# Reading a minibinder interface on a VOC domain protein

The surface covered by this binder, on a VOC domain-containing protein from Pseudomonadota, spans a helix, neighbouring strands and loops, and the end of the chain. It mixes exposed hydrophobic side chains with polar and charged ones.

Target sequence: MKILGHRHTGILTNDLDKMIDFYLGLGLVLKSRDIESGAFVENLVDSEGIVLDTAKLIIKDDDIPIKNLYVLELMSINNGVNSRKVNEILHFDFNSRANGVLDIAFTVDDINAVCQYVLDQGGDLISKPLKSVGGYPAWHCYLRDPEGNVLHIAENLLV

Starting binder, 63 residues: GMTKLERLKWFAATTAEMIKFVAEDLKKLKLSGEERKEYEASIERLSKRLEKTIEKIEKEEKK

Folding the sequences together gives this model.
Amino acid sequence: MKILGHRHTGILTNDLDKMIDFYLGLGLVLKSRDIESGAFVENLVDSEGIVLDTAKLIIKDDDIPIKNLYVLELMSINNGVNSRKVNEILHFDFNSRANGVLDIAFTVDDINAVCQYVLDQGGDLISKPLKSVGGYPAWHCYLRDPEGNVLHIAENLLV
Amino acid sequence: GMTKLERLKWFAATTAEMIKFVAEDLKKLKLSGEERKEYEASIERLSKRLEKTIEKIEKEEKK
């Protein structure tokens, strides 16, 4: 048995529209937005009455077939009968240890511009851009998006 | 936290270090013509970034 490819990474969001706009500003492209409900979705996620509002964002690359592109999937959960946001924002702290997905990592063209954009959008810097140790140099930064999800970004010197 | 001016100066210092790394490799490595163009394009890209950051520093210092 083997994994054949990456399908998507999902992030649950409190404010889906704002989070879509945030990731569009990082250069992702909106591929689709769908409301998902009904028996298939309820059985798939084992949750009666669930309604998912889902946005699929891609890193566009004309040399890669759409089915093989990286997909970031942003979601909000709405209960059609009692629609409300579940809005607990958890900020991961490297000094406090909670298990789970640590980060999502992106290669970027200008790490300084990304750091500034994240700050302007209400995100946070965990670190300043720092040079990698060993191998060919890249600059790395950990930061948080506007809802506290940890991002790991890197800029390679040769693009 | 850091002021806008302090952050801009930090970005300029970071970009200058990037340029230094690429320029040192350009001098010491045996590069093909295509590899040399890649390094020179990176320096050009980073130099434009540094220039824009310096312009923002100068504007911020005049406030």

The binder's first helix runs from the target's Asn112 and Gln116 across Pro129 and Trp139. Its second helix meets the target's Asp110, Glu155, Leu157 and Leu158. Throughout, residues numbered above 100 belong to the target and the rest to the binder.

All structures and outcomes here are computed rather than measured, and changes in binding reflect how a structure prediction model scores each variant's interface. Each round modifies the working design, the best so far, and is compared with it.

## Round 1: p.Glu17Gln and p.Leu46Tyr

Glu17, in the binder's first helix, rests against the target's Trp139, while Leu46, in the second, grazes Glu155. The variant is predicted to bind worse and is dropped. It has no reliable pose, so its contacts cannot be read and neither substitution can be singled out.

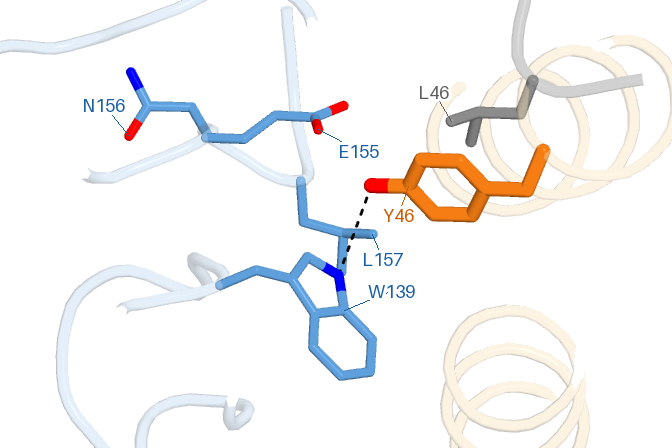
Close-up of p.Leu46Tyr near Trp139, Glu155 and Leu157, with the old side chain gray, the new one orange and target residues blue. Throughout, dashed lines are the polar contacts of just the one model drawn; only those that persist from model to model count as bonds in the text.

## Round 2: p.Phe21Asn and p.Arg45Ala

Phe21, in the first helix, lies against the target's Lys131 and Pro137. Arg45, in the second, forms a salt bridge with Glu155 and a hydrogen bond to the Leu157 backbone. Predicted affinity is much lower, and the pair is discarded. The model cannot place this binder with confidence. Alanine can make neither of the arginine's bonds, but the change at 21 may also contribute.

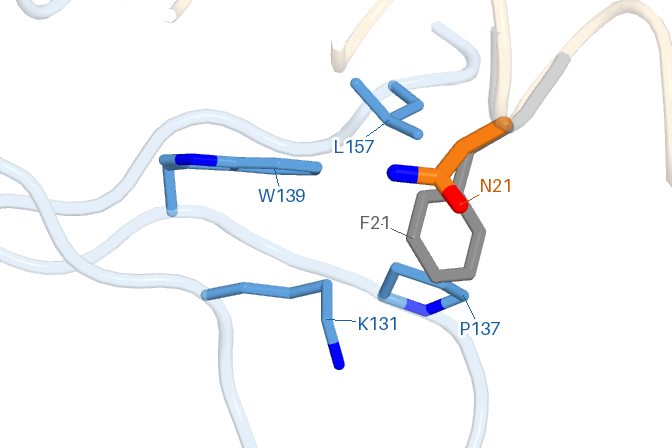
p.Phe21Asn beside Lys131, Pro137 and Trp139, overlaid on the earlier pose.

## Round 3: p.Glu17Tyr

Glu17, the neighbour of the target's Trp139, now changes alone. The calculation disfavors tyrosine, so glutamate stays. No dependable pose emerges. Pairing two aromatic rings can be productive, but there may be too little room here.

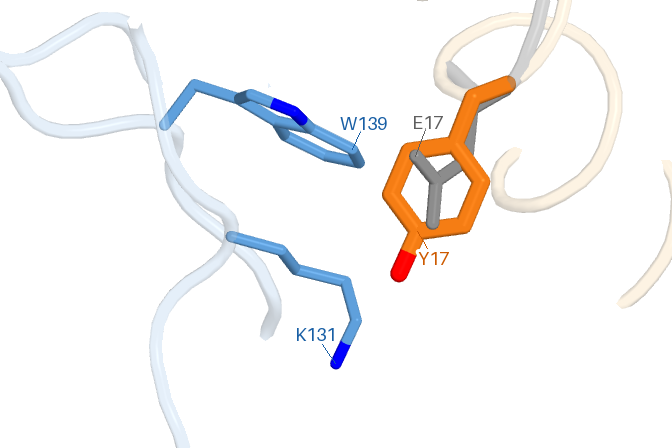
p.Glu17Tyr near Lys131 and Trp139, overlaid on the earlier pose.

## Round 4: p.Arg7Phe and p.Phe11Tyr

In the first helix, Arg7 hydrogen-bonds to the target's Gln116 and touches Leu119. Phe11 covers Asn112, Cys115 and Gln116, and its backbone bonds to Asn112. Together the substitutions are predicted to diminish binding, and neither is kept. The pose is uncertain, though phenylalanine's inability to replace the arginine's hydrogen bond is one possible cause.

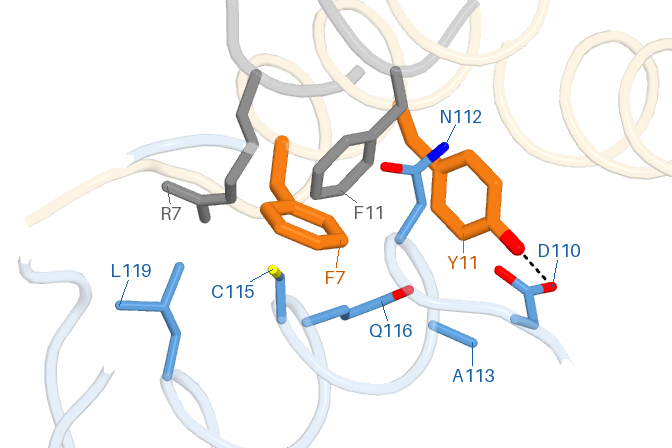
p.Arg7Phe and p.Phe11Tyr beside Asn112, Cys115, Gln116 and Leu119.

## Round 5: p.Leu46Phe and p.Arg49His

Leu46 only brushes the target's Glu155. One turn along, Arg49 forms salt bridges with Asp110 and Glu155 and bonds to the Asp109 backbone. Predicted affinity is about the same, and the working design stands.

The binder shifts, with Phe46 meeting Asn112 and Trp139, and His49 hydrogen-bonding to Asp110. Glu17 gains a salt bridge to Lys128, while the Arg7–Gln116 and Phe11–Asn112 hydrogen bonds disappear. Gains and losses appear to cancel.

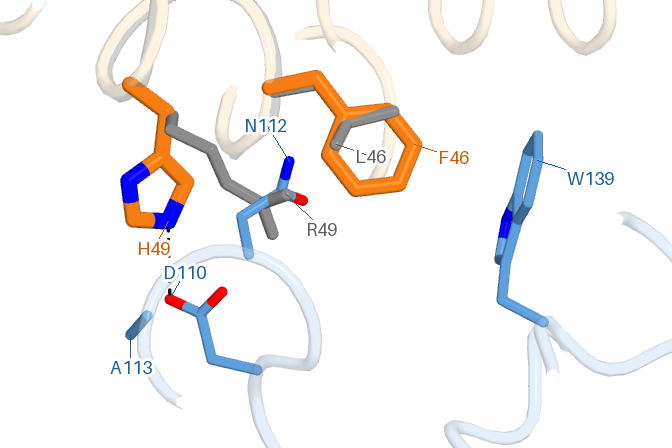
p.Leu46Phe and p.Arg49His near Asp110, Asn112 and Trp139, with the old binder overlaid on the new pose.

## Round 6: p.Glu17Trp

Tryptophan replaces the glutamate that leans on the target's Trp139. This variant is inferior by the score and is set aside. Its placement is unresolved, but a second aromatic with the same result suggests that position 17 accommodates bulk poorly.

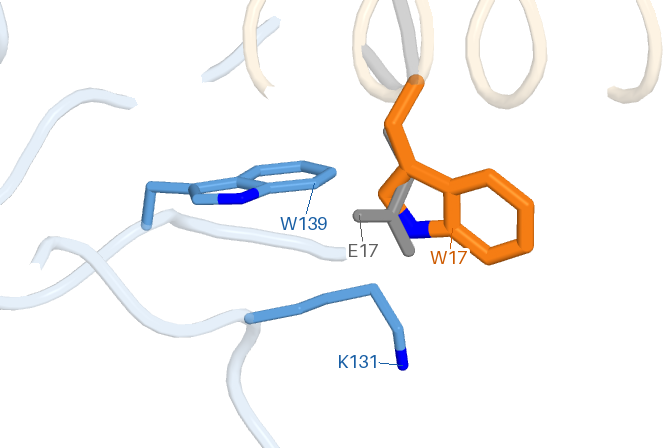
p.Glu17Trp near Lys131 and Trp139, overlaid on the earlier pose.

## Round 7: p.Phe11Pro and p.Glu38Val

Phe11 lies on the target's Asn112, Cys115 and Gln116, and Glu38, in the second helix, scarcely reaches Leu158. The variant is predicted to bind better and becomes the working design.

Pro11 keeps the packing and backbone hydrogen bond with Asn112, and Val38 settles against Leu158. Arg7 gains hydrogen bonds with Gln116 and a salt bridge to Asp120. Removing the phenyl ring may let the helix sit closer, while valine offers leucine a hydrophobic partner. Either or both could explain the gain.

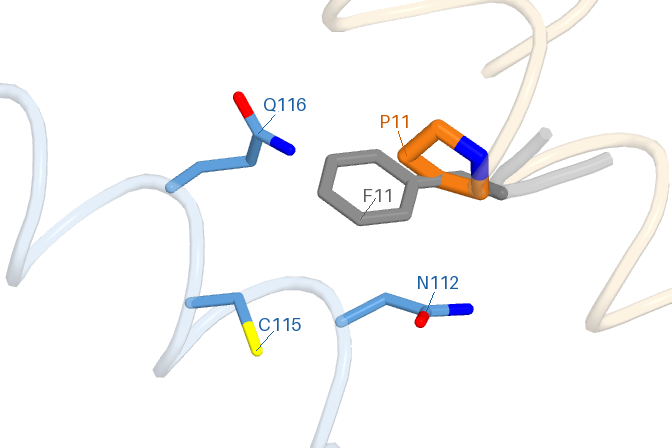
p.Phe11Pro beside Asn112, Cys115 and Gln116.

## Round 8: p.Arg7Met and p.Phe21Tyr

Arg7 now engages the target's Gln116, Leu119 and Asp120, and Phe21 touches Lys131, Pro137 and Trp139. Predicted affinity falls, so both residues are restored. Met7 retains only the Leu119 contact, and Tyr21 loses Pro137. Methionine mimics arginine's hydrocarbon stem but lacks its charged tip, which plausibly accounts for part of the decline.

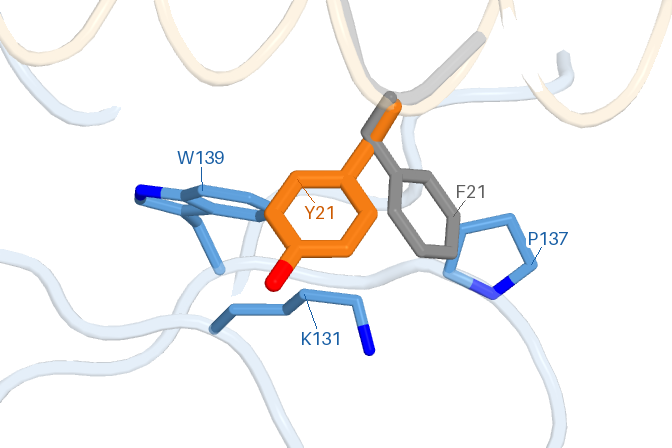
p.Phe21Tyr beside Lys131, Pro137 and Trp139.

## Round 9: p.Trp10Phe

Trp10, in the first helix, spans the target's Cys115, Leu125, Lys128 and Pro129. Phenylalanine is predicted to diminish binding sharply and is not adopted. It still touches Lys128 and Pro129 but misses Cys115 and Leu125. This hydrophobic patch seems to need the reach of tryptophan's fused rings.

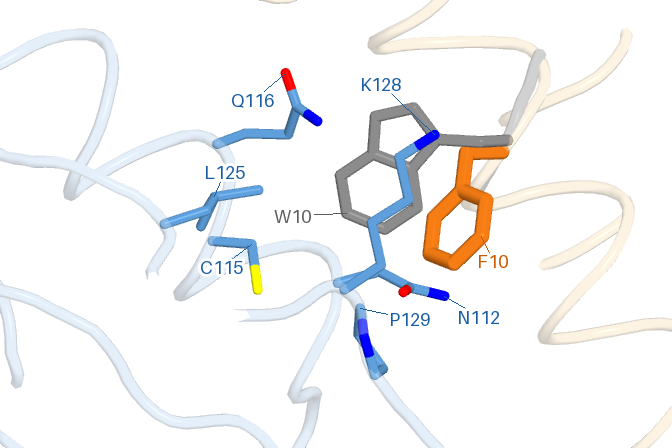
p.Trp10Phe among Cys115, Leu125, Lys128 and Pro129.

## Round 10: p.Arg7Trp and p.Glu17Arg

Arg7 binds the target's Gln116 and Asp120, while Glu17 sits against Trp139. The calculation strongly disfavors this pair, and the working design is unchanged. There is no trustworthy pose to inspect. Losing the salt bridge at 7 and adding a longer side chain at 17 are both plausible costs.

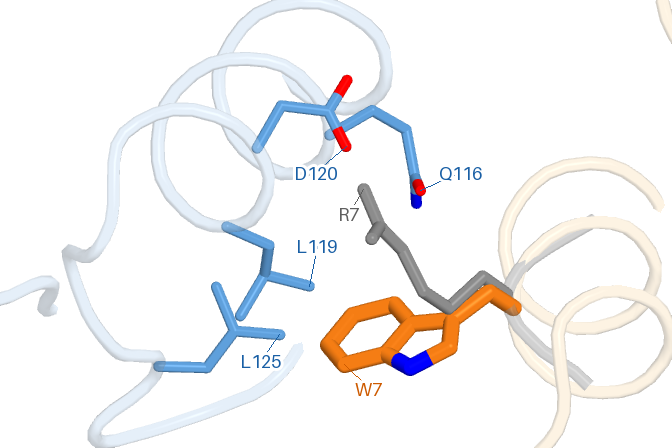
p.Arg7Trp near Gln116, Leu119 and Asp120, overlaid on the earlier pose.

## Round 11: p.Phe21Asp and p.Leu29Asn

Phe21 contacts the target's Lys131, Pro137 and Trp139, whereas Leu29, in a binder loop, has no lasting contact. The substitutions are predicted to boost binding, and both are carried forward.

Asp21 forms a salt bridge with Lys131, hydrogen-bonds to Trp139 and touches Leu157. Thr14 picks up Trp139 and Asp25 picks up Pro137, although Val38 loses Leu158. A carboxylate suits both a lysine and an indole NH, making Asp21 the likelier contributor. Asn29 stays off the interface, but an indirect effect cannot be excluded.

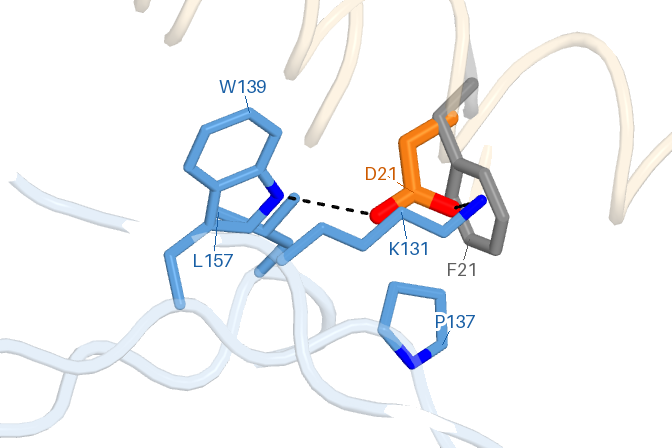
p.Phe21Asp beside Lys131, Pro137, Trp139 and Leu157.

## Round 12: p.Leu46Gln

Leu46 by now rests on the target's Leu157. With glutamine here, predicted affinity is higher, and this becomes the working design. Gln46 hydrogen-bonds to Glu155, and Val38 regains Leu158 as Asp21 lets go of Leu157. The amide probably helps by giving the nearby carboxylate a donor that leucine cannot supply.

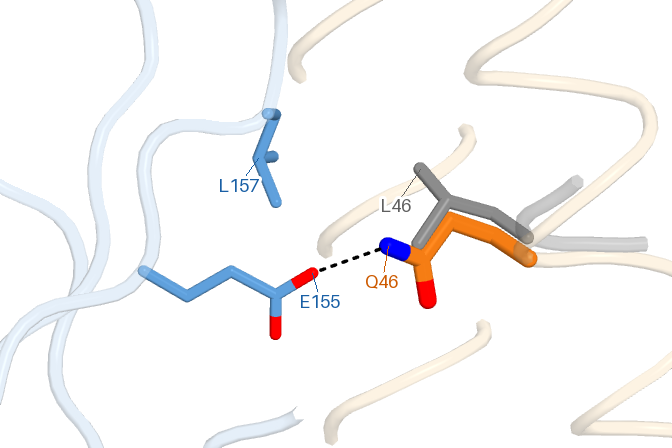
p.Leu46Gln beside Glu155 and Leu157.

## Round 13: p.Met18Ile and p.Asp25Glu

In the first helix, Met18 bridges the target's Trp139 and Leu157, and Asp25 touches Pro137. The variant is predicted to bind far worse and is dropped.

Ile18 reaches only Trp139, and Glu25 has no stable contact. Asp21 loses its hydrogen bond to Trp139, and Ser42 and Arg45 lose theirs to the Leu157 backbone. Shorter, branched isoleucine may seat both helices poorly, though the change at 25 could share responsibility.

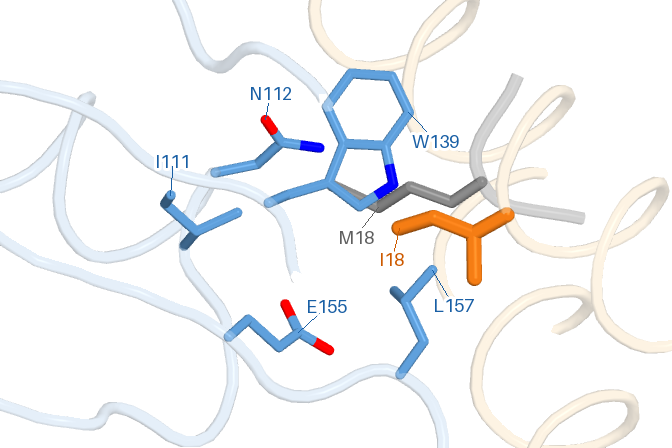
p.Met18Ile near Trp139, Glu155 and Leu157.

## Round 14: p.Lys4Arg and p.Glu17Ala

Lys4, early in the first helix, makes no persistent target contact, and Glu17 adjoins Trp139. The score is essentially level, so neither substitution is kept. Arg4 remains unengaged and Ala17 still touches Trp139, while Thr14 gains Pro129 and Arg7 loses its packing on Gln116. Position 17 apparently tolerates a small residue and does not need its charge.

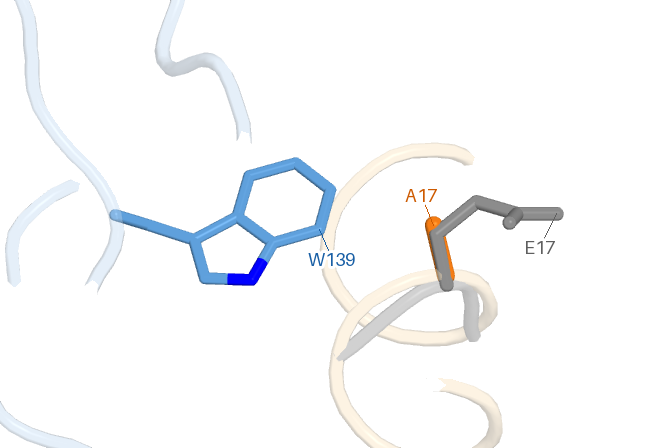
p.Glu17Ala beside Trp139.

## Round 15: p.Met18Tyr and p.Glu24Arg

Met18 lies between the target's Trp139 and Leu157, while Glu24, further along the first helix, skims Lys131. Predicted affinity drops steeply, and the pair is discarded. No convincing pose is found. A rigid ring may not fit where flexible methionine does, and arginine might be repelled by Lys131, but this round cannot separate the two.

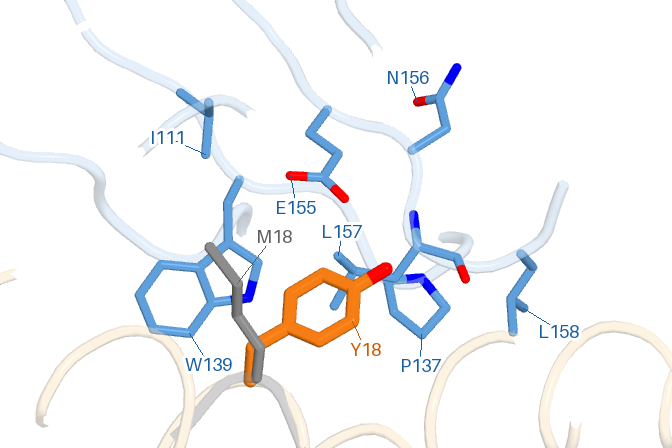
p.Met18Tyr near Trp139, Glu155 and Leu157, overlaid on the earlier pose.

## Round 16: p.Thr14Glu and p.Val38Glu

Thr14, in the first helix, fits against the target's Asn112 and Trp139, and Val38 against Leu158. The variant is far inferior by the score and is not retained. Its binding mode is uncertain. Earlier designs held a pose with Glu38, so suspicion falls more on placing a long, charged side chain at 14.

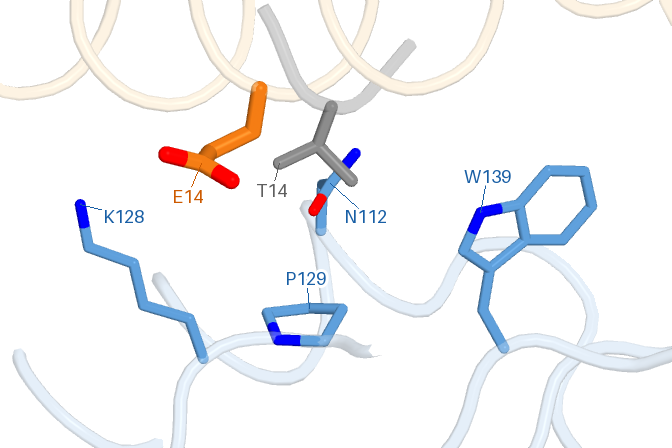
p.Thr14Glu among Asn112, Lys128, Pro129 and Trp139.

## Round 17: p.Tyr39Ala and p.Arg49Lys

In the second helix, Tyr39 covers the target's Leu158, and Arg49 links Asp109, Asp110 and Glu155. This combination is predicted to bind much worse, leaving the working design in place.

Ala39 hardly reaches Leu158, and Lys49 keeps only Asp110. The Asp21–Trp139 and Arg45–Leu157 hydrogen bonds also go, as does the Asp25–Pro137 contact. Lysine preserves charge but lacks arginine's broad array of donors, and alanine removes hydrophobic surface, so both may contribute.

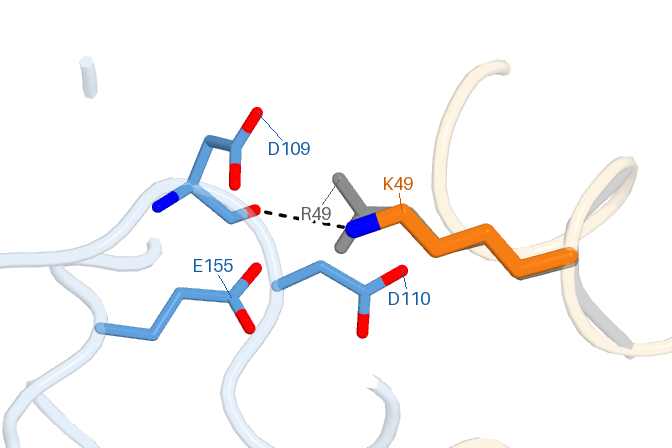
p.Arg49Lys beside Asp109, Asp110 and Glu155.

## Round 18: p.Thr14Val and p.Glu24Arg

Thr14 touches the target's Asn112 and Trp139, and Glu24 is at the fringe of Lys131. Predicted binding is about unchanged, and the variant is not adopted.

Val14 keeps both contacts and adds Pro129, Arg24 has no regular partner, and Asp25 loses Pro137. Valine resembles threonine in shape, suggesting that size matters more than the hydroxyl. Since Arg24 is tolerated here, p.Met18Tyr looks like the main cause of the decline in round 15.

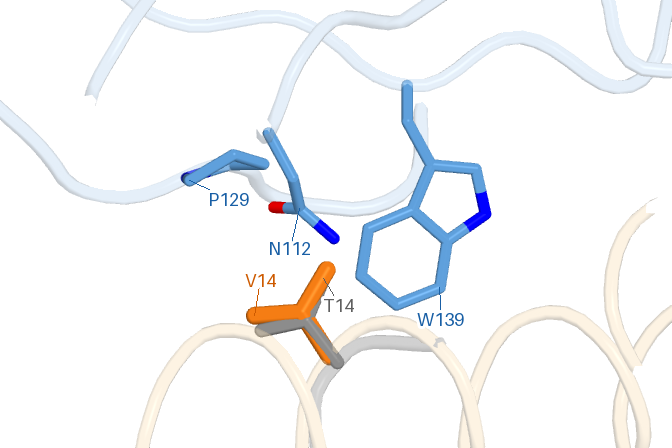
p.Thr14Val beside Asn112, Pro129 and Trp139.

## Round 19: p.Arg45Tyr

Arg45 hydrogen-bonds to the backbone of the target's Leu157. Tyrosine is strongly disfavored by the calculation, so arginine remains. The model gives no firm pose, but this single substitution, like round 2, suggests that the site needs a long, flexible donor, perhaps also a positive charge.

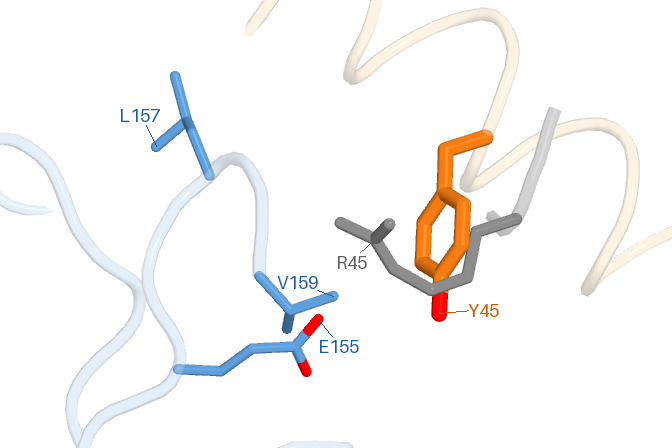
p.Arg45Tyr near Glu155, Leu157 and Val159.

## The final design

The best design overall is the one from round 12: GMTKLERLKWPAATTAEMIKDVAEDLKKNKLSGEERKVYEASIERQSKRLEKTIEKIEKEEKK

It carries p.Phe11Pro, p.Phe21Asp, p.Leu29Asn, p.Glu38Val and p.Leu46Gln. It is predicted to bind far better than the starting design, and its interface is modelled with confidence.

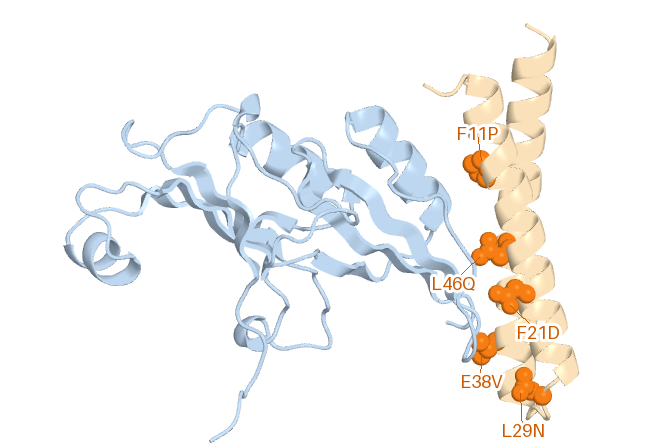
The whole final complex, with the target pale blue, the binder pale orange and side chains that differ from the start as orange spheres.

## What this target wants from a binder

The predictions favor a few well-fitted hydrophobic contacts bordered by specific polar ones. On the first helix, that means tryptophan at 10 for the target's Cys115, Leu125 and Pro129, and flexible methionine at 18 between Trp139 and Leu157. They also favor arginine at 7 for Gln116 and Asp120, compact residues at 11 and 14 beside Asn112, and aspartate at 21 for Lys131 and Trp139.

On the second helix, the calculations prefer hydrogen-bond donors: Arg45, alongside Ser42, for the target's Leu157 backbone, Gln46 for Glu155, and Arg49 for the acidic patch around Asp110. Val38 and Tyr39 supply hydrophobic cover for Leu158. The evidence is most direct for Trp10, Arg45 and Gln46, whose positions were changed alone, while the other preferences rest on paired substitutions or modelled contacts.

The predictions argue against shrinking Trp10, putting aromatics at 17 or 45, and, less certainly, replacing Arg7 or Met18 or placing glutamate at 14. Added bulk brings no predicted gain in these rounds, whereas matching the neighbouring target group in size and chemistry can.